How can an antibody grip a surface where carboxylates, which are costly to strip of water, sit beside nonpolar side chains and proline-rich loops? That is the problem posed by this site on a Rieske domain-containing protein.

Target sequence: MFYVCKLDDLEIGDSIKLEQYKPPIAVIRGESGQVYAIDDTCTHAEASFCDGFVEGDTVECPLHMSVFCLKTGAPDNPPAIKAVATHIVNIKDGDVFIEVQR

Starting antibody Fv: VH: EVQLVQSGAEVKKPGASVKVSCKASGYTFTNTYLHWVRQAPGQGLEWIGGIRTGSGRTKYRRKFQGRVTMTADTSTSTVYMELSSLRSEDTAVYYCTRWSITDDGEMPAYWGQGTLVTVSS VL: DVQVTQSPSSLSASVGDRVTITCRSSQSLLLGDGDNVLSWYLHKPGKAPQLLIYGASDRASGVPDRFSGSGSGTDFTLTISSLQPEDFATYYCLQDLEPPDTFGQGTKVEIK

Predicted structure:
């Protein structure tokens, strides 16, 4: 497990980019309040989901109209066609941890 | 079953506005894109723009900027496209469409039945 | 903006003929993962457009195997191996690489 942050420090719609990983990992808080972890690079183009637009528990690629489910990493619509990898998020005593699935 | 059902035909005078509706069913409406495409008589298909339902984020083709407004009503699962300052060249069949990706990687496209808008003096 | 141009703009053909339609893009439609964001549609007056091919070469569900797509990058081809009476229509390519999404100008396939 890797410590990310305090849950209270991650606002709704905010993200943290973990650049120590290749590809980087985006830790994103959806509008439900749930925290998700996905590979940060959009499968359509080299764009960061940390710069994307969060709505519900989805993120839109900042460069294109592709919407990705934060829970599954799957795109809803083209031009992105392939899912991004997802990682396990654990929240314990107000602390956010991830477990990388690679 | 995914369905997109549009409002009926409209006849308008130049300078007026038209508002076409597209009611969606058979999938989760929110946080997705719907697109509008038109075809004028004797012309090809022309993309007008798209709207992300929920937030209302829009992308419009440049030639329609300033004349087109797309909105969504999540309580009725309906998208609207309003085109103002109508001209005779806006006479067309207007389609709403959803382009999606399935879990197994297919890319289905769903289209409304089309709405004829006629602009005449 | 990405532009796509079809050739020919129209053609006359008989039932059973092999028909080839080309689409050329002003920019490469090839993604880094090897997919092309190019679709082919069939359109008849009074009906909604029908998706035939997506990803340049993948046949949509329910589309007969006489329809095939090929090409990559900037040059794409739709082939109808043996034209049927229901295939007389206008065909469009569509790029979905980036907004504004653009259709080709169309290719009308008419009965000879």
């Amino acid at each position: 497990m890797f410590y990310v942050c305090k849950l209270d420090d991650l606002e709704i719609g905010d993200s943290i980019k973990l650049e120590q990983y290749k590809p980087p990992i985006a830790v994103i808080r959806g509008e439900s309040g749930q925290v998700y972890a996905i590979d940060d690079t959009c499968t359509h183009a080299e764009a960061s989901f940390c710069d994307g637009f969060v709505e519900g528990d989805t993120v839109e690629c900042p460069l294109h109209m592709s919407v990705f489910c934060l829970k599954t990493g799957a795109p809803d619509n083209p031009p992105a066609i392939k899912a991004v990898a997802t990682h396990i998020v654990n929240i314990k005593d107000g602390d956010v941890f991830i477990e990388v699935q690679r | 079953e995914v369905q997109l059902v549009q409002s009926g035909a409209e006849v308008k005078k130049p300078g007026a506005s038209v508002k076409v509706s597209c009611k969606a069913s058979g999938y989760t409406f929110t946080n997705t894109y719907l697109h509008w495409v038109r075809q004028a008589p004797g012309q090809g298909l022309e993309w007008i723009g798209g709207i992300r339902t929920g937030s209302g984020r829009t992308k419009y083709r440049r030639k329609f900027q300033g004349r087109v407004t797309m909105t969504a009503d999540t309580s009725t699962s309906t998208v609207y496209m309003e085109l103002s300052s109508l001209r005779s060249e806006d006479t067309a069949v207007y389609y709403c469409t959803r382009w999606s990706i399935t879990d197994d990687g297919e890319m289905p496209a769903y289209w409304g039945q089309g709405t004829l808008v006629t602009v005449s003096s | 903006d990405v532009q796509v141009t079809q050739s020919p703009s129209s053609l006359s053909a008989s039932v059973g003929d092999r028909v080839t339609i080309t689409c050329r893009s002003s920019q490469s439609l090839l993604l880094g993962d090897g997919d092309n964001v190019l679709s082919w549609y069939l359109h008849k007056p009074g009906k909604a457009p029908q998706l035939l091919i997506y990803g340049a070469s993948d046949r949509a569900s329910g589309v007969p195997d006489r329809f095939s797509g090929s090409g990559s990058g900037t040059d794409f081809t739709l082939t109808i191996s043996s034209l049927q009476p229901e295939d007389f229509a206008t065909y469009y390519c569509l790029q979905d690489l980036e907004p504004p999404d653009t259709f080709g100008q169309g290719t009308k396939v008419e009965i000879k």

Binder residues carry H: for the heavy chain or L: for the light chain, and target residues have no prefix. Numbering is sequential along each chain. All structures and binding effects here are a prediction model's plausible guesses, and none has been measured. Each mutant is built on and compared with the incumbent, the best design so far.

## H:R57V and H:M107Y

In CDR-H2, H:R57 rests on F53 and forms a salt bridge with E60. In CDR-H3, H:M107 lies against P78 and I81. What happens with valine and tyrosine in their places?

Result: The pair is predicted to diminish binding greatly. No reliable pose emerges, so lost charge pairing and crowding by tyrosine are only possibilities.

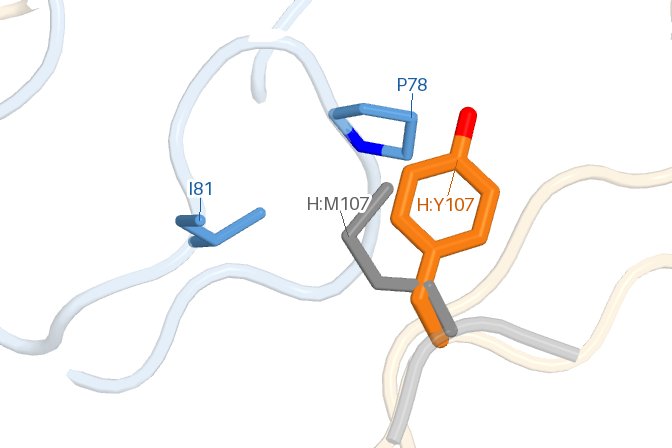
H:M107Y is shown beside P78 and I81, with the old side chain gray, the new one orange and target residues blue. In every panel, a dashed line is a polar contact in that particular model; the text follows the consensus of the predictions, so the two can differ.

## H:R52L and H:R57P

H:R52, also in CDR-H2, pairs with E55 and E60, touches V67, and hydrogen-bonds to T58 and the F53 backbone. Can it become leucine while H:R57 becomes proline?

Result: Predicted binding is about unchanged. Leucine meets F53, E60 and V67, and proline stays against F53. H:K59 gains a salt bridge to E60, which may compensate for the missing arginines.

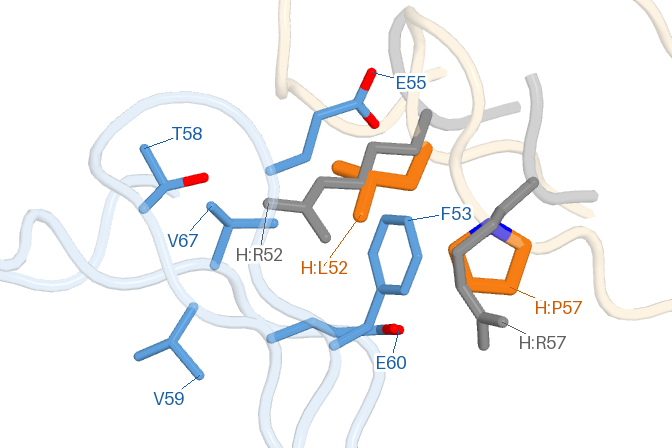
H:R52L and H:R57P appear with F53, E55, E60 and V67.

## H:R52L and H:S100G

What if H:R52L instead accompanies glycine at H:S100, a CDR-H3 residue that grazes D76, N77 and P78?

Result: Again predicted binding holds level, and the starting design stays. Leucine contacts E60, M65 and V67. H:S55 loses its hydrogen bonding to E55 while L:D35 gains a salt bridge to K82, perhaps an even trade.

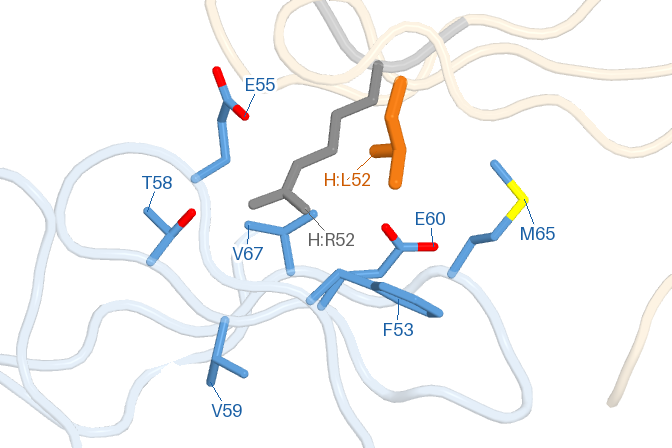
H:R52L is drawn among E55, E60, M65 and V67.

## H:Y33K and H:R98G

H:Y33 in CDR-H1 hydrogen-bonds to E60 and lies against M65 and V67, while H:R98 in CDR-H3 pairs with D76. How do lysine and glycine compare?

Result: A large drop in binding is predicted, and the complex cannot be placed with confidence. Lysine probably replaces the ring's packing poorly, and glycine offers D76 no charge, but either edit could be responsible.

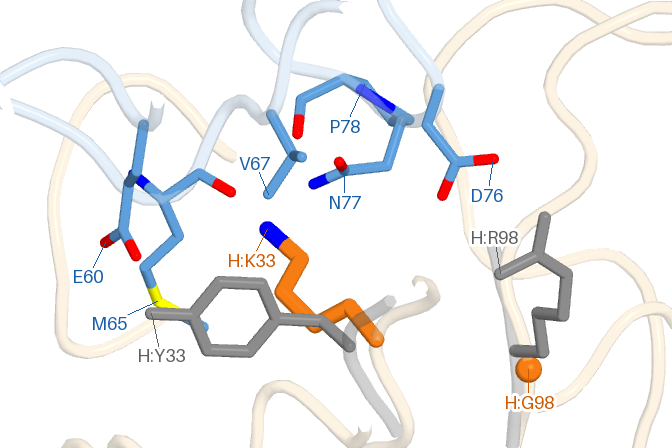
H:Y33K and H:R98G are laid onto the earlier pose near E60, M65, V67 and D76.

## H:R52L and L:G32S

Suppose H:R52 again gives up its salt bridges for leucine, while L:G32 in CDR-L1, which has no lasting target contact, becomes serine. What follows?

Result: This mutant is predicted to boost binding and becomes the incumbent. Leucine touches E55 and V67, and serine finds no steady partner. The earlier H:R52L mutants were neutral, hinting that serine helps, perhaps by restraining its loop, but the contacts do not explain the gain.

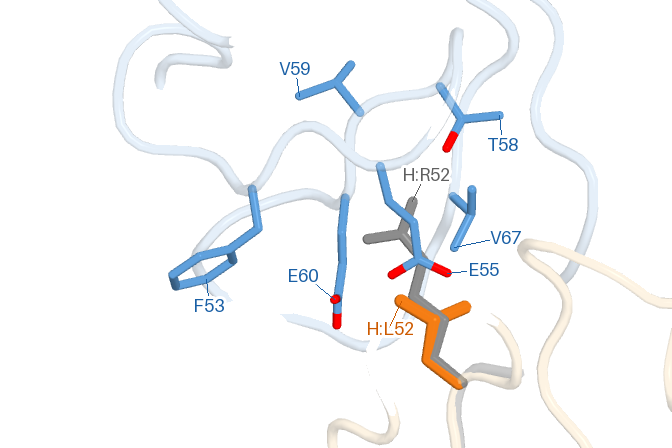
H:R52L is seen with F53, E55, E60 and V67.

## H:T32Q and H:R57P

H:T32 in CDR-H1 brushes D76, and H:R57 still engages F53 and E60. What do glutamine and proline do here?

Result: They are predicted to diminish binding. Glutamine still only brushes D76, while proline keeps F53 but loses the E60 salt bridge. This time H:K59 gains no replacement bridge, which may explain the difference from the earlier proline mutant.

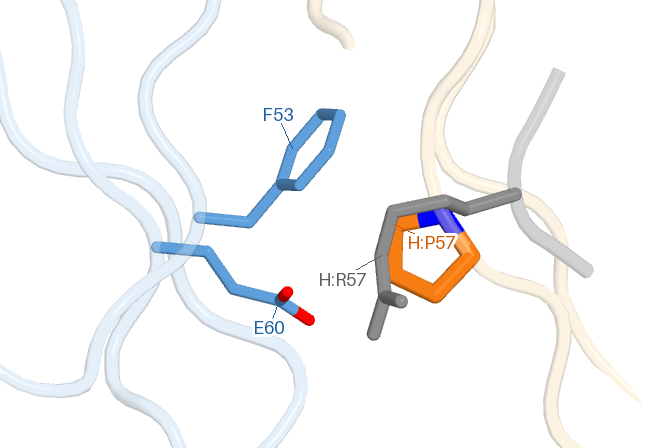
H:R57P is shown with F53 and E60.

## L:E98Y and L:D101L

In CDR-L3, L:E98 just reaches H64, and L:D101 just reaches M65. What if these acids become tyrosine and leucine?

Result: Predicted binding diminishes sharply, with no trustworthy pose. Such faint original contacts do not explain the loss. The acids may support the loop's shape, or their replacements may not fit.

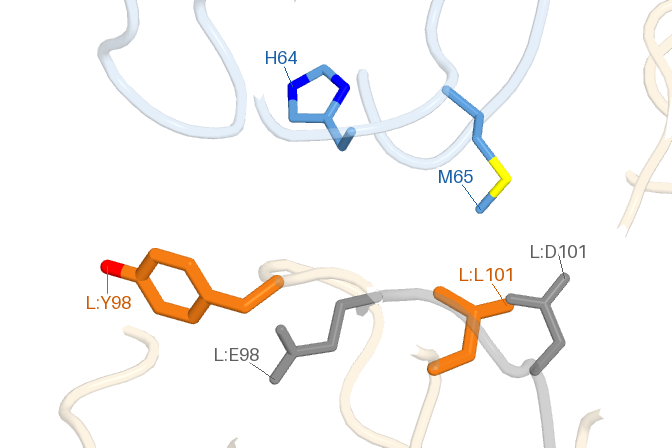
L:E98Y and L:D101L appear beside H64 and M65.

## H:L52H and H:T53R

H:L52 lies against E55 and V67, and its neighbor H:T53 skims E55. How do histidine and arginine fare near this acid?

Result: The edits are expected to diminish binding. Histidine retains only E55, arginine makes no stable contact, and H:G54 and H:S55 lose hydrogen bonds to E55. The loop has plausibly shifted without the added charge finding a partner.

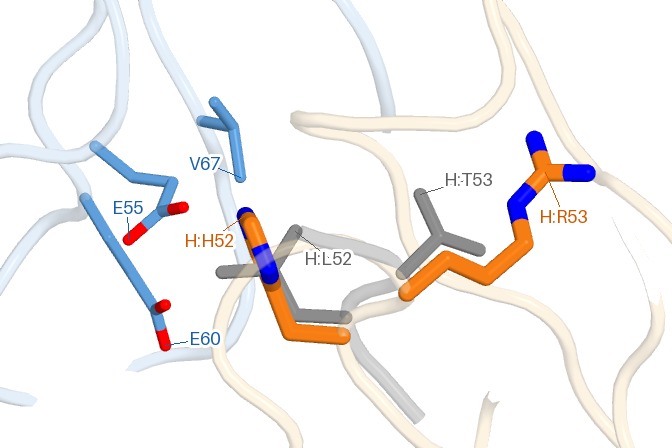
H:L52H and H:T53R are drawn with E55, E60 and V67.

## H:P108T and L:D96L

H:P108 in CDR-H3 has no consistent target contact, and L:D96 in CDR-L3 grazes P78 and P79. What comes of threonine and leucine, respectively?

Result: A boost in binding is predicted, and both edits carry forward. Leucine settles against P78 and P79, whose nonpolar rings probably suit it better than a carboxylate. Elsewhere, H:I101 takes over I81 from H:M107 and L:D35. Threonine stays off the target, though it could contribute indirectly.

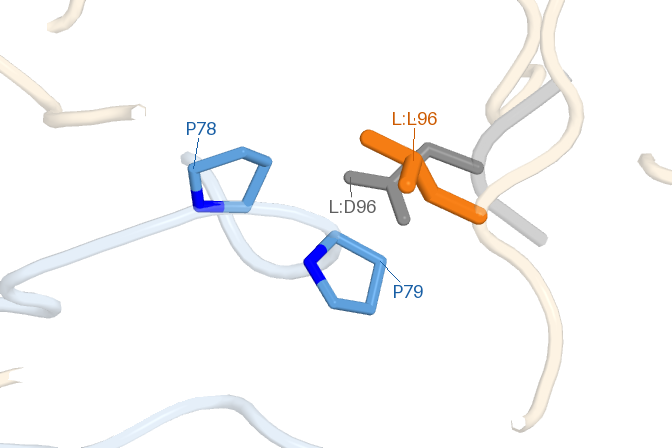
L:D96L is shown next to P78 and P79.

## H:W99V and L:S32R

H:W99 in CDR-H3 leans on P78, and L:S32 lightly touches T43. What if the first shrinks to valine and the second grows to arginine?

Result: Binding is predicted to stay much the same, so the incumbent remains. Valine still meets P78, and arginine forms a salt bridge with E46. That bridge may be worth little, or be offset by the smaller valine.

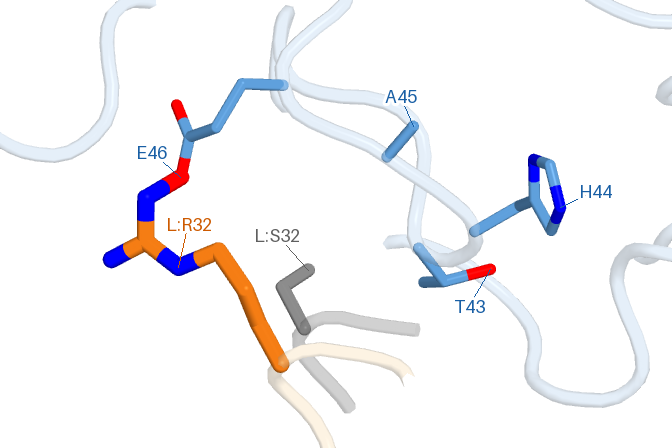
L:S32R appears with T43, H44, A45 and E46.

## H:L52K and L:Y54W

H:L52 now rests on E55 alone, and the framework residue L:Y54 contacts I81. Do lysine and tryptophan change matters?

Result: Together they are predicted to boost binding, giving a new incumbent. Lysine bridges E55 and E60, and tryptophan keeps the I81 contact. Charge pairing is a likely contributor, although the broader ring may also help.

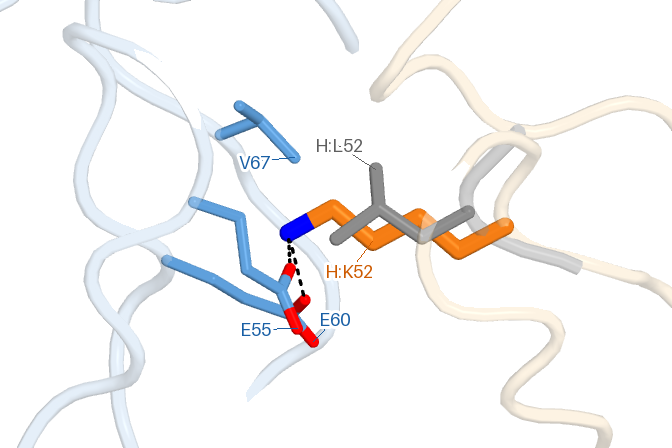
H:L52K is drawn near E55, E60 and V67.

## H:R57P and L:W54Y

H:R57 now pairs with both E55 and E60 while touching F53, and L:W54 sits on I81. What happens with proline at the first and tyrosine back at the second?

Result: Modelled binding diminishes. Tyrosine still meets I81, but proline has no lasting contact, and L:D35 loses its bridge to K82. The missing arginine is a plausible cause, though the edits are not separated.

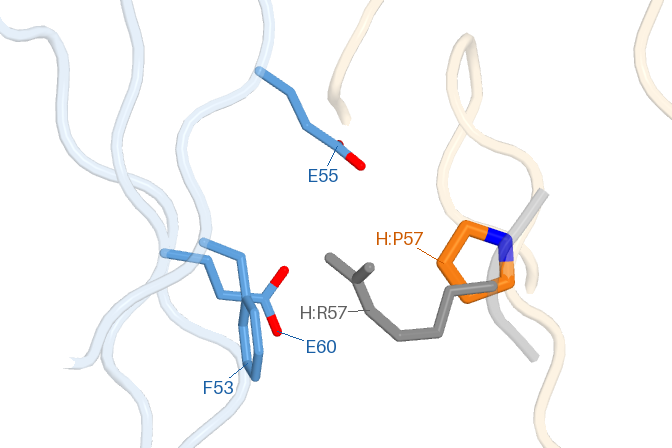
H:R57P is seen with F53, E55 and E60.

## L:S32F and L:D33E

In CDR-L1, L:S32 skims T43, H44 and A45, while L:D33 skims T43 and K82. What do the larger phenylalanine and glutamate do?

Result: Predicted binding hardly moves, and neither edit is kept. Phenylalanine meets E46 and makes a backbone hydrogen bond with H44, while glutamate reaches T43. These contacts may only repay the cost of displacing water.

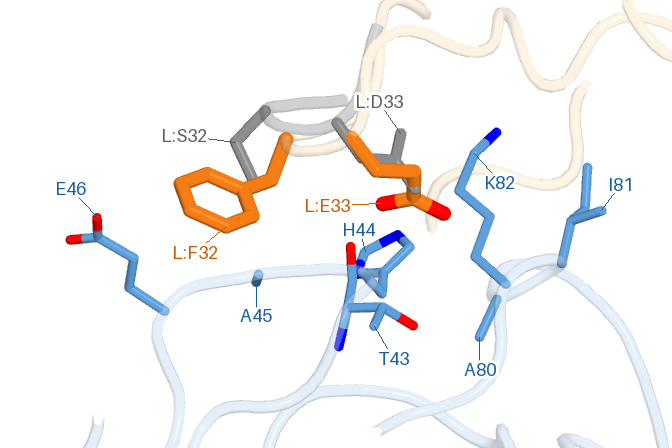
L:S32F and L:D33E appear with T43, H44, E46 and K82.

## H:S55R and H:I101F

H:S55 in CDR-H2 grazes E55. H:I101 in CDR-H3 nestles against P75 through P78 and I81, its backbone hydrogen-bonded to that of D76. How do arginine and phenylalanine compare?

Result: They are predicted to diminish binding. Arginine touches E55 and pairs with E31. Phenylalanine keeps the backbone bond and adds A80 but stops packing against D76, while L:W54 loses I81. The ring may fit this loop less well than isoleucine.

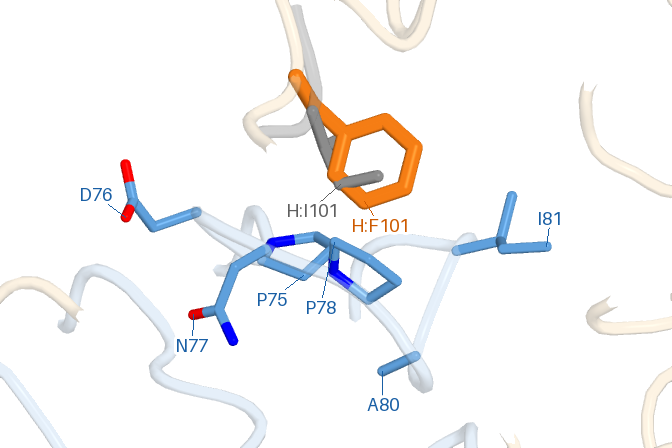
H:I101F is shown with P75 through P78, A80 and I81.

## H:K52L and H:T108I

H:K52 bridges E55 and E60, whereas H:T108 has no steady target partner. What if they become leucine and isoleucine?

Result: Diminished binding is predicted. Leucine touches E55 without the salt bridges, isoleucine stays off the target, and H:I101 loses P75. This suggests that lysine's charge matters, although H:T108I may share the blame.

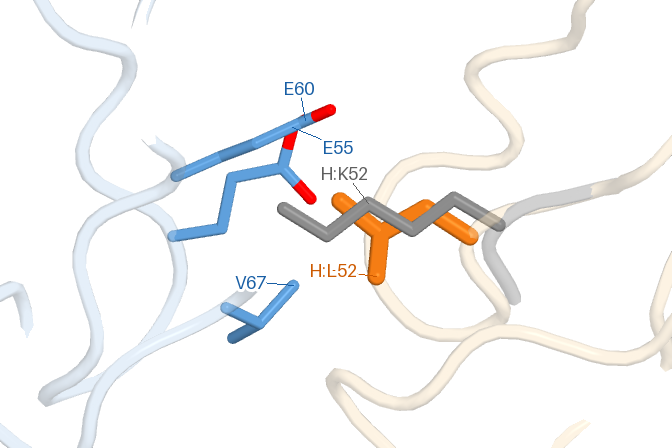
H:K52L is drawn beside E55, E60 and V67.

## L:L31F and L:D35Y

In CDR-L1, L:L31 contacts H44 and L:D35 pairs with K82. What is the effect of phenylalanine and tyrosine there?

Result: Computed binding is about level, and the incumbent stays. Phenylalanine spans H44, P79 and A80, tyrosine meets I81, and L:D33 hydrogen-bonds to the backbone of I81 and K82. These gains may just balance the lost salt bridge.

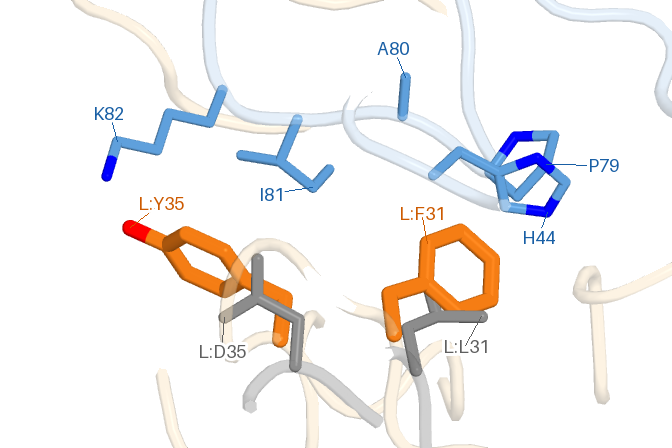
L:L31F and L:D35Y appear with H44, P79, A80, I81 and K82.

## H:K59Y and H:R98Y

H:K59 in CDR-H2 lies along M65, and H:R98 pairs with D76. Can tyrosine serve at both positions?

Result: The mutant is predicted to diminish binding. H:Y59 maintains the M65 contact, but H:Y98 scarcely reaches D76. The lost salt bridge is the likelier cause, consistent with the earlier mutant containing H:R98G.

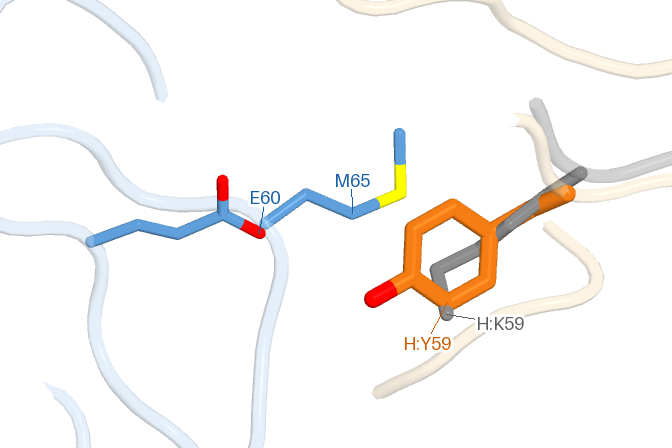
H:K59Y is shown near E60 and M65.

## What does this target want?

The best design overall is: VH: EVQLVQSGAEVKKPGASVKVSCKASGYTFTNTYLHWVRQAPGQGLEWIGGIKTGSGRTKYRRKFQGRVTMTADTSTSTVYMELSSLRSEDTAVYYCTRWSITDDGEMTAYWGQGTLVTVSS VL: DVQVTQSPSSLSASVGDRVTITCRSSQSLLLSDGDNVLSWYLHKPGKAPQLLIWGASDRASGVPDRFSGSGSGTDFTLTISSLQPEDFATYYCLQLLEPPDTFGQGTKVEIK

It carries H:R52K, H:P108T, L:G32S, L:Y54W and L:D96L. Together these are predicted to boost binding greatly over the start, with a confidently modelled interface.

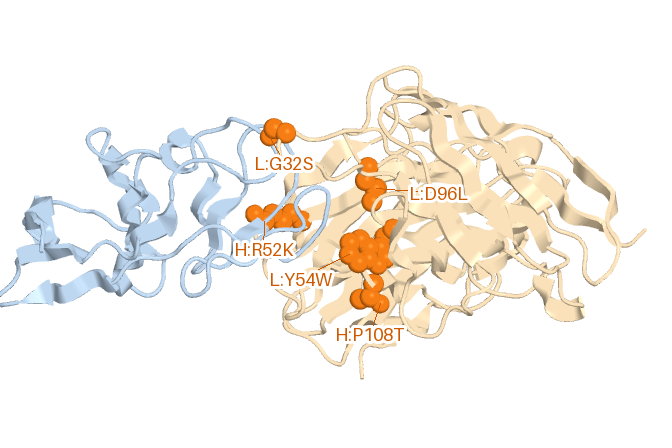
The final complex shows the target in pale blue, the binder in pale orange, and side chains changed from the start as orange spheres.

The predictions favor positive side chains that reach the target's acids: H:K52 and H:R57 at E55 and E60, and H:R98 at D76. Leucine is tolerated in place of the original H:R52, so charge there is not indispensable. Nearby, the best design retains the aromatic, hydrogen-bonding H:Y33 against E60, M65 and V67.

Along P75 to I81, they favor nonpolar side chains: branched H:I101, leucine at L:96, and an aromatic ring at L:54, supported by H:W99, H:M107 and L:V37. Extra CDR-L1 contacts around T43 to E46 bring no clear predicted gain.

They argue against leaving the target's acids unpaired, replacing H:Y33, putting rings at H:101 or H:107, and exchanging L:E98 and L:D101 together for bulky uncharged residues. Because the edits come in pairs, each preference at a single position remains an inference.